Interviewer: The target is a CHAT domain-containing protein from a Chloroflexota bacterium: MTGRFDDTLIIISGCQSLNTLDLAQAFVERGASAVVGWDDWVDLTHNDKATLYLLFALSVERLTIKEAVEETMAQIGPDPTYKSVLTYYPPERGNETLWTISP

The starting nanobody is: QVQLVESGGGLVQAGGSLRLSCAASGRTIIDYVMAWFRQAPGKEREFVAAVVSGGDSLYADSVKGRFTISRDNAKNTVFLQMNSLKPEDTAVYYCAALPLIFDRSSGRGPFYWGQGTQVTVSS

Predicted complex (target, then binder):
Amino acid sequence: MTGRFDDTLIIISGCQSLNTLDLAQAFVERGASAVVGWDDWVDLTHNDKATLYLLFALSVERLTIKEAVEETMAQIGPDPTYKSVLTYYPPERGNETLWTISP
Amino acid sequence: QVQLVESGGGLVQAGGSLRLSCAASGRTIIDYVMAWFRQAPGKEREFVAAVVSGGDSLYADSVKGRFTISRDNAKNTVFLQMNSLKPEDTAVYYCAALPLIFDRSSGRGPFYWGQGTQVTVSS
């Protein structure tokens, strides 16, 4: 990847392709602040539901990354096929939000 | 970048119906969570409904059972069907697109917004 990221939160929408943790590490090495993704394969329908709950938690409820991931997993649980769970990387960024300035 | 243009607002009597449309250009909406928000005079902008590409949707409690969000990917368009309208539904309605990559360094919030369309529900 020739581009670089600057203060970017990336949410990986799985398509049942590949280890998203390896992708998350590559994004962070190129300057991404944090990445949210699955720790293993995920069904498309499960990922779609998680995306809805996660983005609502982050953008409407204005939760931190850690809180939003926990809320999402409380609502929908692990992937029913692969048992993967939604997580974020790196661990030290869990208290960040999408907003840099409160309303 | 995605551009959003709302239409379909207007004046309607309580109990009536309206259908809002949101035409997107610049990007396909298939990679976005699409949403509607609204803002009444003197109030904060509030969430109304959201829909993902797979069809799962989420509604504010105040509109559940009366409003339906939908999308037509072939037309790159999102809709809000509003039934059983009440005076408290009076607001400017905004279409929003929520991307999966957030660049906080830009100083913008996470949403791409349309210009809004006015809905006025008279008693």

Designer: All the structures and effects described here are predictions from a model, and none has been tested by experiment.

Interviewer: Numbering sequentially along each chain, the first mutant is L58I, in the binder's CDR2. What happens?

Designer: It is disfavored by the calculation. The binder's Leu58 rests against Leu52 and Phe56 on a target helix. Isoleucine is similarly hydrophobic but branches closer to the backbone. The mutant cannot be placed reliably on the target, so there are no new contacts to explain the result. The starting design remains our reference for comparison.

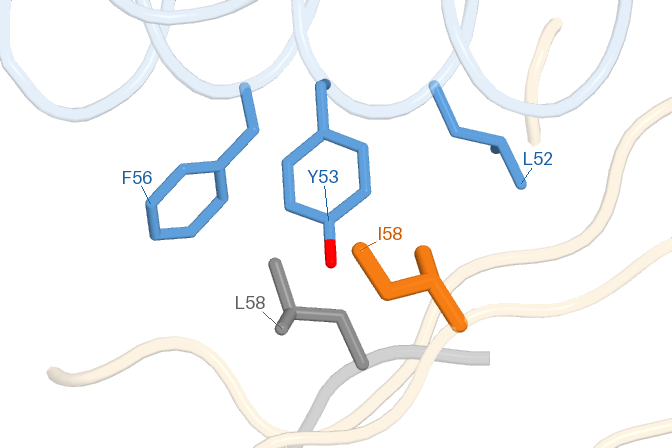
L58I is shown with target Leu52, Tyr53 and Phe56, with the old side chain gray, the new one orange and the target's residues blue. Each close-up shows one of several predicted models, with close polar atoms joined by dashes; only those that persist from model to model count as bonds in the text.

Interviewer: What about D56F, also in CDR2?

Designer: Predicted binding is improved. The binder's Asp56 only grazes target Lys49 and Leu52, whereas phenylalanine lies against both and reaches target Tyr53. Binder Leu100 also gains contact with target Leu55. A nearby lysine might seem to call for an acid, but its long hydrocarbon stem, together with the leucine and tyrosine, probably offers a better surface for a nonpolar ring. D56F is carried forward in the new reference.

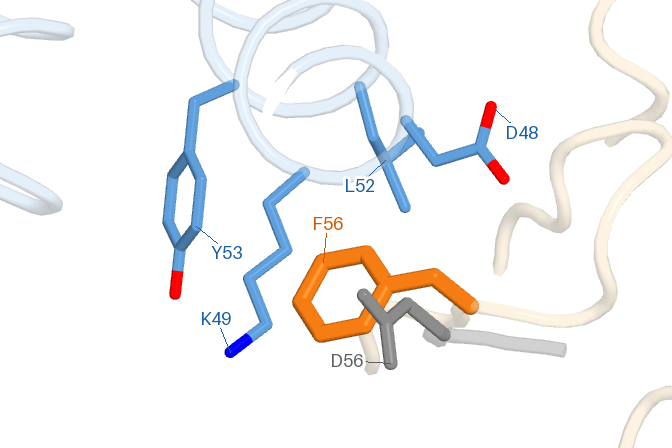
D56F is shown with target Asp48, Lys49, Leu52 and Tyr53.

Interviewer: How does S105F, in CDR3, compare with that reference?

Designer: The calculation strongly disfavors it. Binder Ser105 brushes target Asp7, and the phenylalanine merely brushes target Asp6. The pose shifts, binder Arg104 loses its backbone hydrogen bond with target Asp7 and its hydrogen bond to target Ser33, and binder Leu100 leaves target Leu55. The bulky ring seems to disturb its neighbor while finding little to cover on this acidic loop.

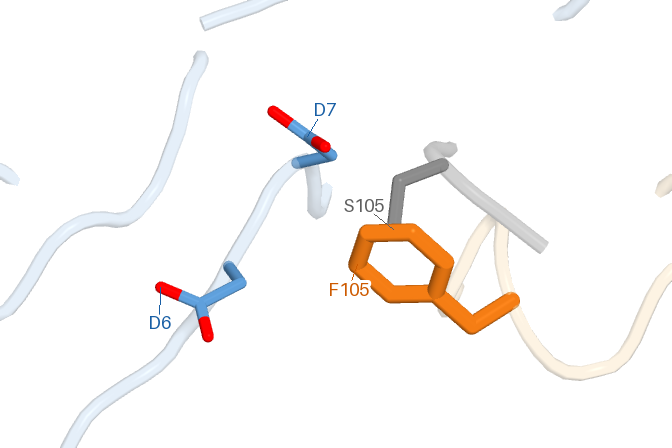
S105F is shown near target Asp6 and Asp7, with the old binder laid onto the new pose.

Interviewer: And I101Y, in the same binder loop?

Designer: Predicted binding is reduced. Binder Ile101 sits against target Ile10. Tyrosine keeps that contact and adds target Thr8, while binder Leu100 loses target Leu55. The contacts alone do not explain the result. Both neighbors of position 101 pair their backbones with a target strand, so isoleucine's liking for an extended backbone may matter.

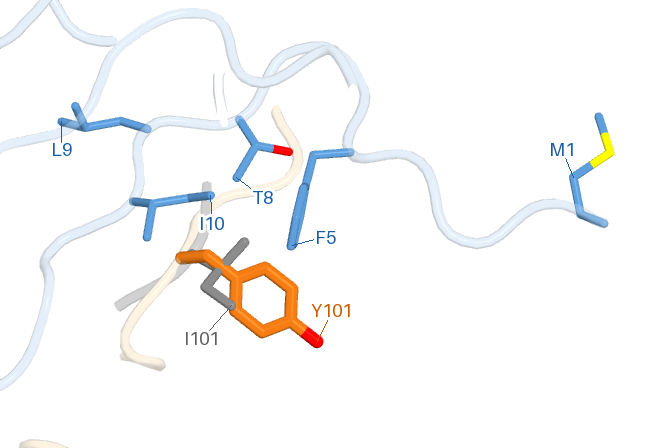
I101Y is shown with target Met1, Phe5, Thr8, Leu9 and Ile10.

Interviewer: What does L58I do now that D56F is present?

Designer: Predicted binding is essentially unchanged. Isoleucine meets target Leu52 and Phe56 just as leucine does, so either shape appears acceptable in this setting. The same change is disfavored in the starting design, which suggests that its effect depends on the surrounding loop. The reference keeps Leu58.

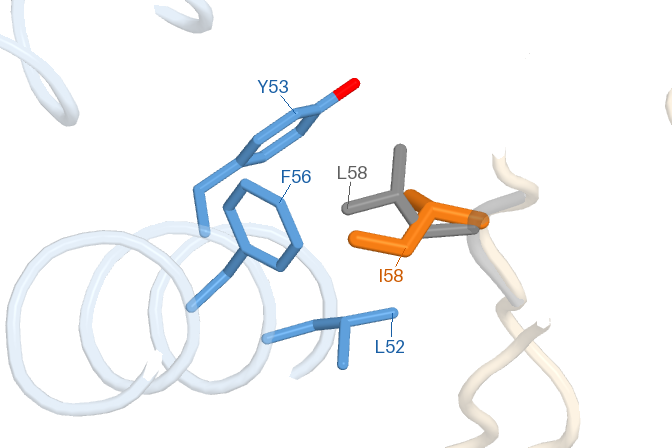
L58I is shown with target Leu52, Tyr53 and Phe56.

Interviewer: Back in CDR3, how does R104N fare?

Designer: It is disfavored by the calculation. Binder Arg104 forms salt bridges with target Asp7 and Glu96 and pairs its backbone with that of Asp7. It also lies along target Leu98 and hydrogen-bonds to target Ser33, Ser102 and the backbones of Thr97 and Thr100. Asparagine retains only faint contact with target Asp7 and Leu98, and binder Leu100 loses target Leu55. Arginine's reach and positive charge probably sustain this network, despite the like charge of target Arg93 nearby.

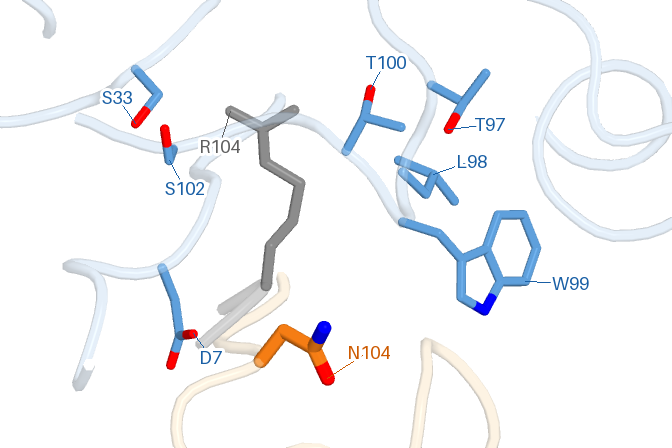
R104N is shown with target Asp7, Ser33, Thr97, Leu98, Trp99, Thr100 and Ser102.

Interviewer: What comes of F111N, toward the end of CDR3?

Designer: Predicted binding is greatly reduced. Binder Phe111 leans on target Ser59 at the end of the helix, and with asparagine there is no dependable model of the complex. That modest contact hardly explains so large an effect. The ring may also support the shape of CDR3, which a small polar amide might not.

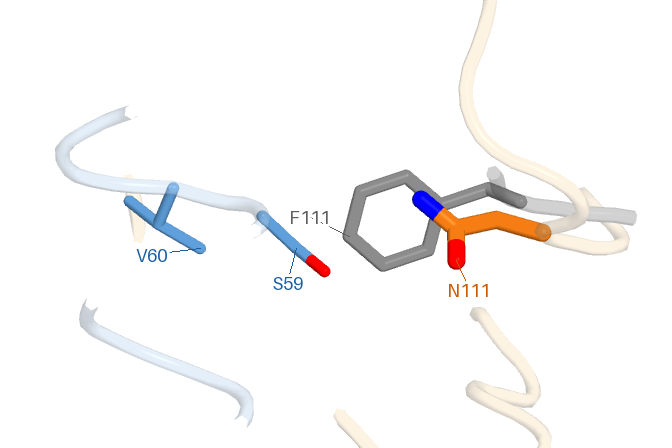
F111N is shown with target Ser59 and Val60.

Interviewer: And the nearby G109V?

Designer: The calculation disfavors it heavily. Binder Gly109 just skims target Trp99, and the valine mutant's position on the target is uncertain. Glycine fits tight spaces and adopts backbone angles that valine resists, so either crowding or loop strain could be responsible.

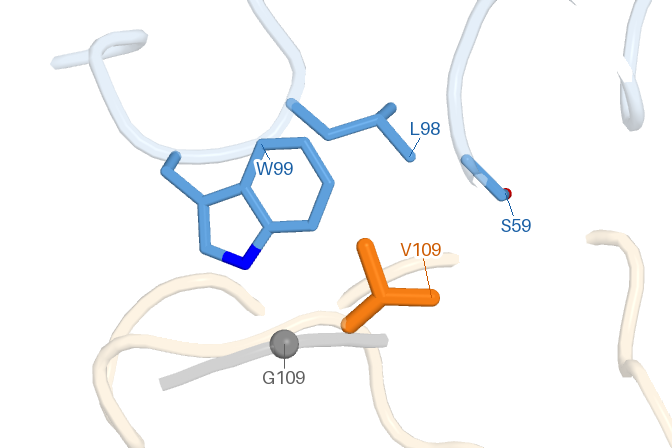
G109V is shown with target Ser59, Leu98 and Trp99.

Interviewer: Turning to CDR1, what does V33S do?

Designer: It reduces predicted binding. Binder Val33 nestles against target Leu55, while serine makes only glancing contact with that residue and target Thr51. Elsewhere, binder Ala50 gains target Leu52, but binder Phe47 loses target Val60. A smaller, polar side chain probably covers this hydrophobic part of the helix less well.

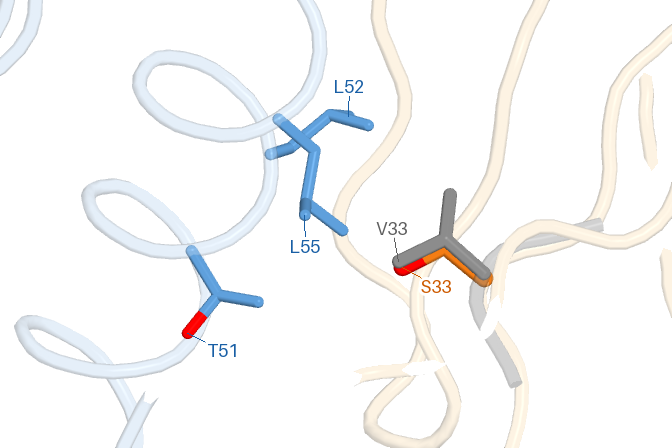
V33S is shown with target Thr51, Leu52 and Leu55.

Interviewer: How about L58S in CDR2?

Designer: This mutant is disfavored by the calculation. Serine keeps leucine's contact with target Leu52 but gives up target Phe56, and binder Phe47 parts from target Val60. Binder Arg104 gains target Trp99 and is no longer close to target Arg93, apparently without making up the difference. Since isoleucine is tolerated in this same reference, position 58 seems to need enough nonpolar bulk to span both helix residues.

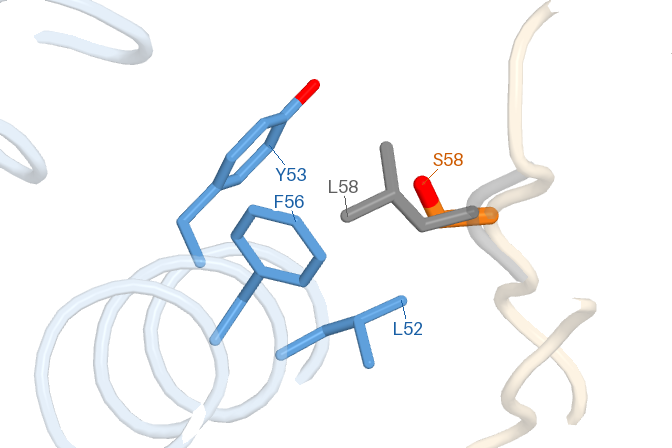
L58S is shown with target Leu52, Tyr53 and Phe56.

Interviewer: What is the result for F111H in CDR3?

Designer: Predicted binding is sharply reduced. The histidine mutant has no trustworthy placement, so the fate of the contact with target Ser59 is unknown. Histidine is aromatic, but smaller and more polar than phenylalanine. Taken with F111N, this suggests that the position depends on hydrophobic bulk and that a ring alone is insufficient.

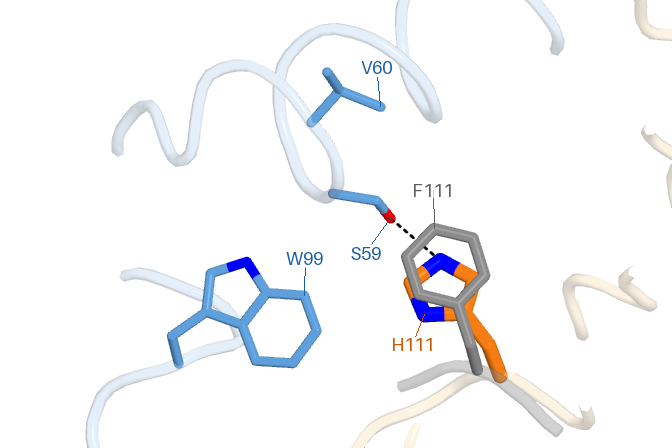
F111H is shown with target Ser59, Val60 and Trp99.

Interviewer: And L100I, also in CDR3?

Designer: The calculation disfavors it. The backbone hydrogen bond with target Ile11 survives, but the side chain trades contact with target Leu55 on the helix for contact with Ile11 on the strand. That exchange does not clearly explain the outcome, though branching nearer the backbone may fit less comfortably between the two.

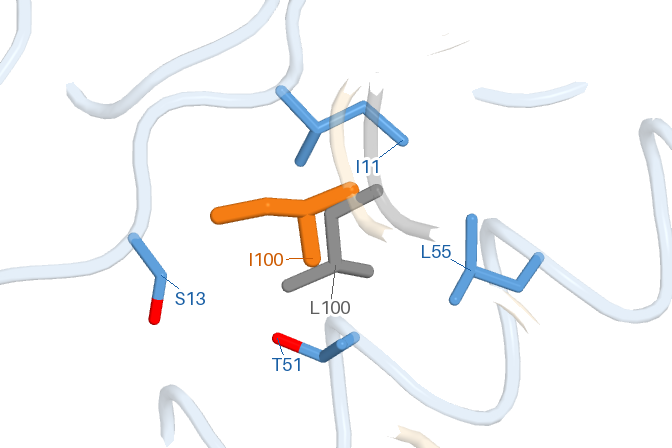
L100I is shown with target Ile11, Ser13, Thr51 and Leu55.

Interviewer: What happens with L98F, near the start of CDR3?

Designer: Predicted binding is reduced. The binder's Leu98 contacts target Leu55 and Ser59. Phenylalanine keeps Leu55 but exchanges Ser59 for the target's own Leu98. Meanwhile, binder Leu100 and Phe102 both lose target Leu55, so the larger ring plausibly crowds the side chains that share this patch.

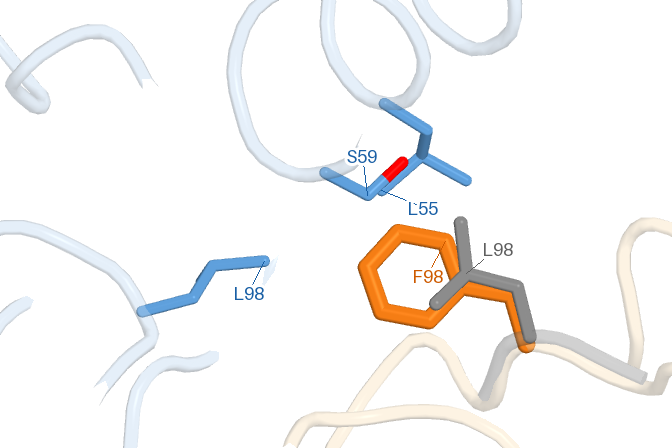
L98F is shown with target Leu55, Ser59 and Leu98.

Interviewer: How does S105D, further along that loop, turn out?

Designer: It is disfavored by the calculation. Where serine lightly touches target Asp7, aspartate puts one negative charge beside another. Binder Arg104 gains target Ile101 and moves clear of target Arg93, but binder Leu98 and Leu100 lose target Ser59 and Leu55, respectively. Repulsion is a likely contributor. Considering S105F too, a small neutral residue seems to suit this spot.

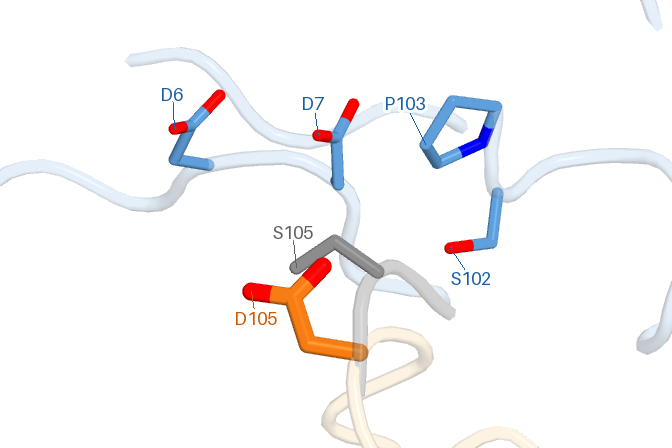
S105D is shown with target Asp6, Asp7, Ser102 and Pro103.

Interviewer: What about V33Q in CDR1?

Designer: There is a large reduction in predicted binding. Valine contacts target Leu55, but the glutamine mutant yields no reliable arrangement to inspect. Serine is smaller than valine and glutamine is longer, and both are polar, so I infer a preference for a compact hydrophobic side chain. The reference still carries only D56F.

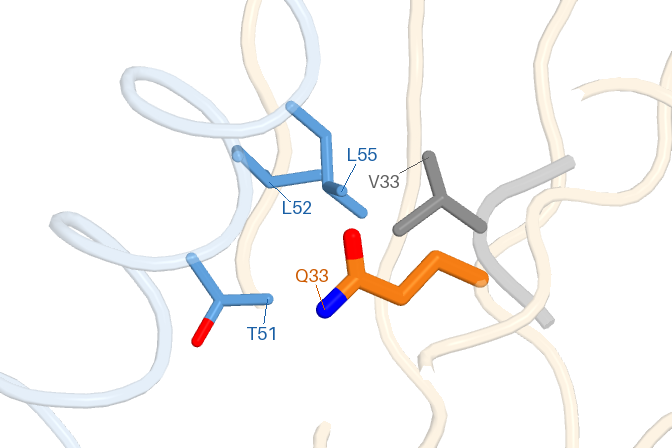
V33Q is shown with target Thr51, Leu52 and Leu55.

Interviewer: And V52S in CDR2?

Designer: The calculation strongly favors it. Binder Val52 presses against target Asp48 and Leu52. Serine keeps the leucine contact and hydrogen-bonds to Asp48, as the backbones of binder Ser53 and Gly54 now do too. Binder Val33 also gains target Leu52. Replacing a nonpolar group with a small hydroxyl probably lets the loop close around the carboxylate and supply it with polar partners. The improvement comes even though binder Phe56 loses target Leu52 and Tyr53, and binder Leu100 loses target Leu55. V52S joins the reference.

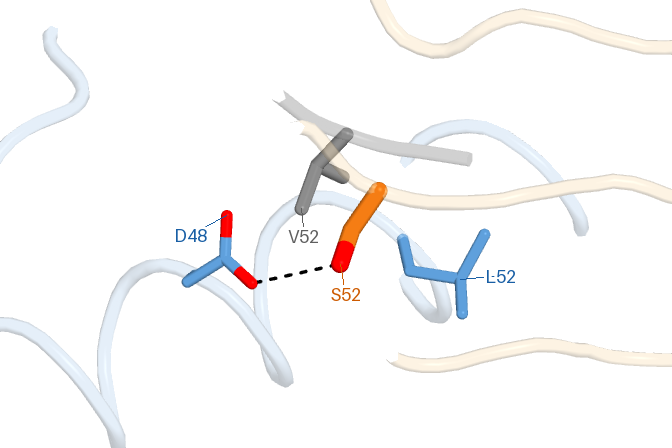
V52S is shown with target Asp48 and Leu52.

Interviewer: Which design is best overall?

Designer: D56F+V52S, whose predicted binding is greatly improved over the start and whose interface is modelled with confidence. Its sequence is: QVQLVESGGGLVQAGGSLRLSCAASGRTIIDYVMAWFRQAPGKEREFVAAVSSGGFSLYADSVKGRFTISRDNAKNTVFLQMNSLKPEDTAVYYCAALPLIFDRSSGRGPFYWGQGTQVTVSS

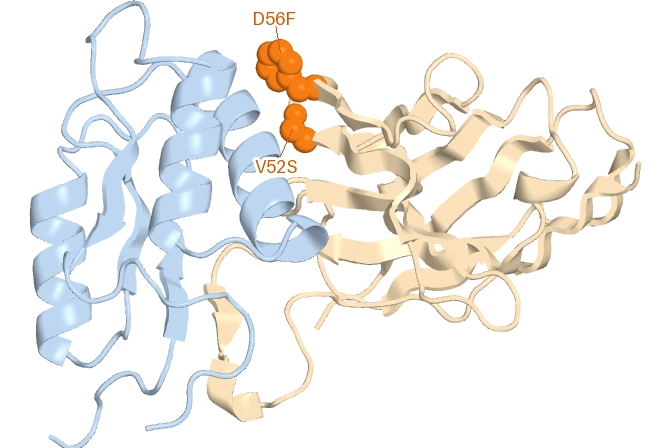
The final complex is shown with the target pale blue, the binder pale orange and the side chains of D56F+V52S as orange spheres.

Interviewer: So what does this target want from a binder?

Designer: Along the target helix, the predictions favor hydrogen-bond donors at Asp48 and hydrophobic cover over Leu52, Leu55, Phe56 and Val60. The binder's Ser52 and the backbone following it provide the donors, while its Phe56 ring ends up against target Thr45, Asp48 and Lys49. The cover comes from the binder's compact Val33, medium-sized Leu58 and Leu98, and framework Phe37 and Phe47.

In CDR3, they favor backbone pairing of binder Leu100, Phe102 and Arg104 with target Ile11, Leu9 and Asp7, respectively, with binder Ile101 against target Ile10. Position 104 does better with a long, positive side chain that reaches target Asp7 and Glu96. Binder Pro110 covers target Leu98 and Trp99, and is best flanked by glycine at 109 and a hydrophobic ring at 111.

The predictions argue against polar replacements at binder positions 33, 58 and 111, extra bulk at 98, 101 and 109, isoleucine at 100, and a large ring or negative charge at 105. They also caution against judging a design by a single contact: the one between binder Leu100 and target Leu55 disappears in several disfavored mutants, yet it is absent from the most favored design as well.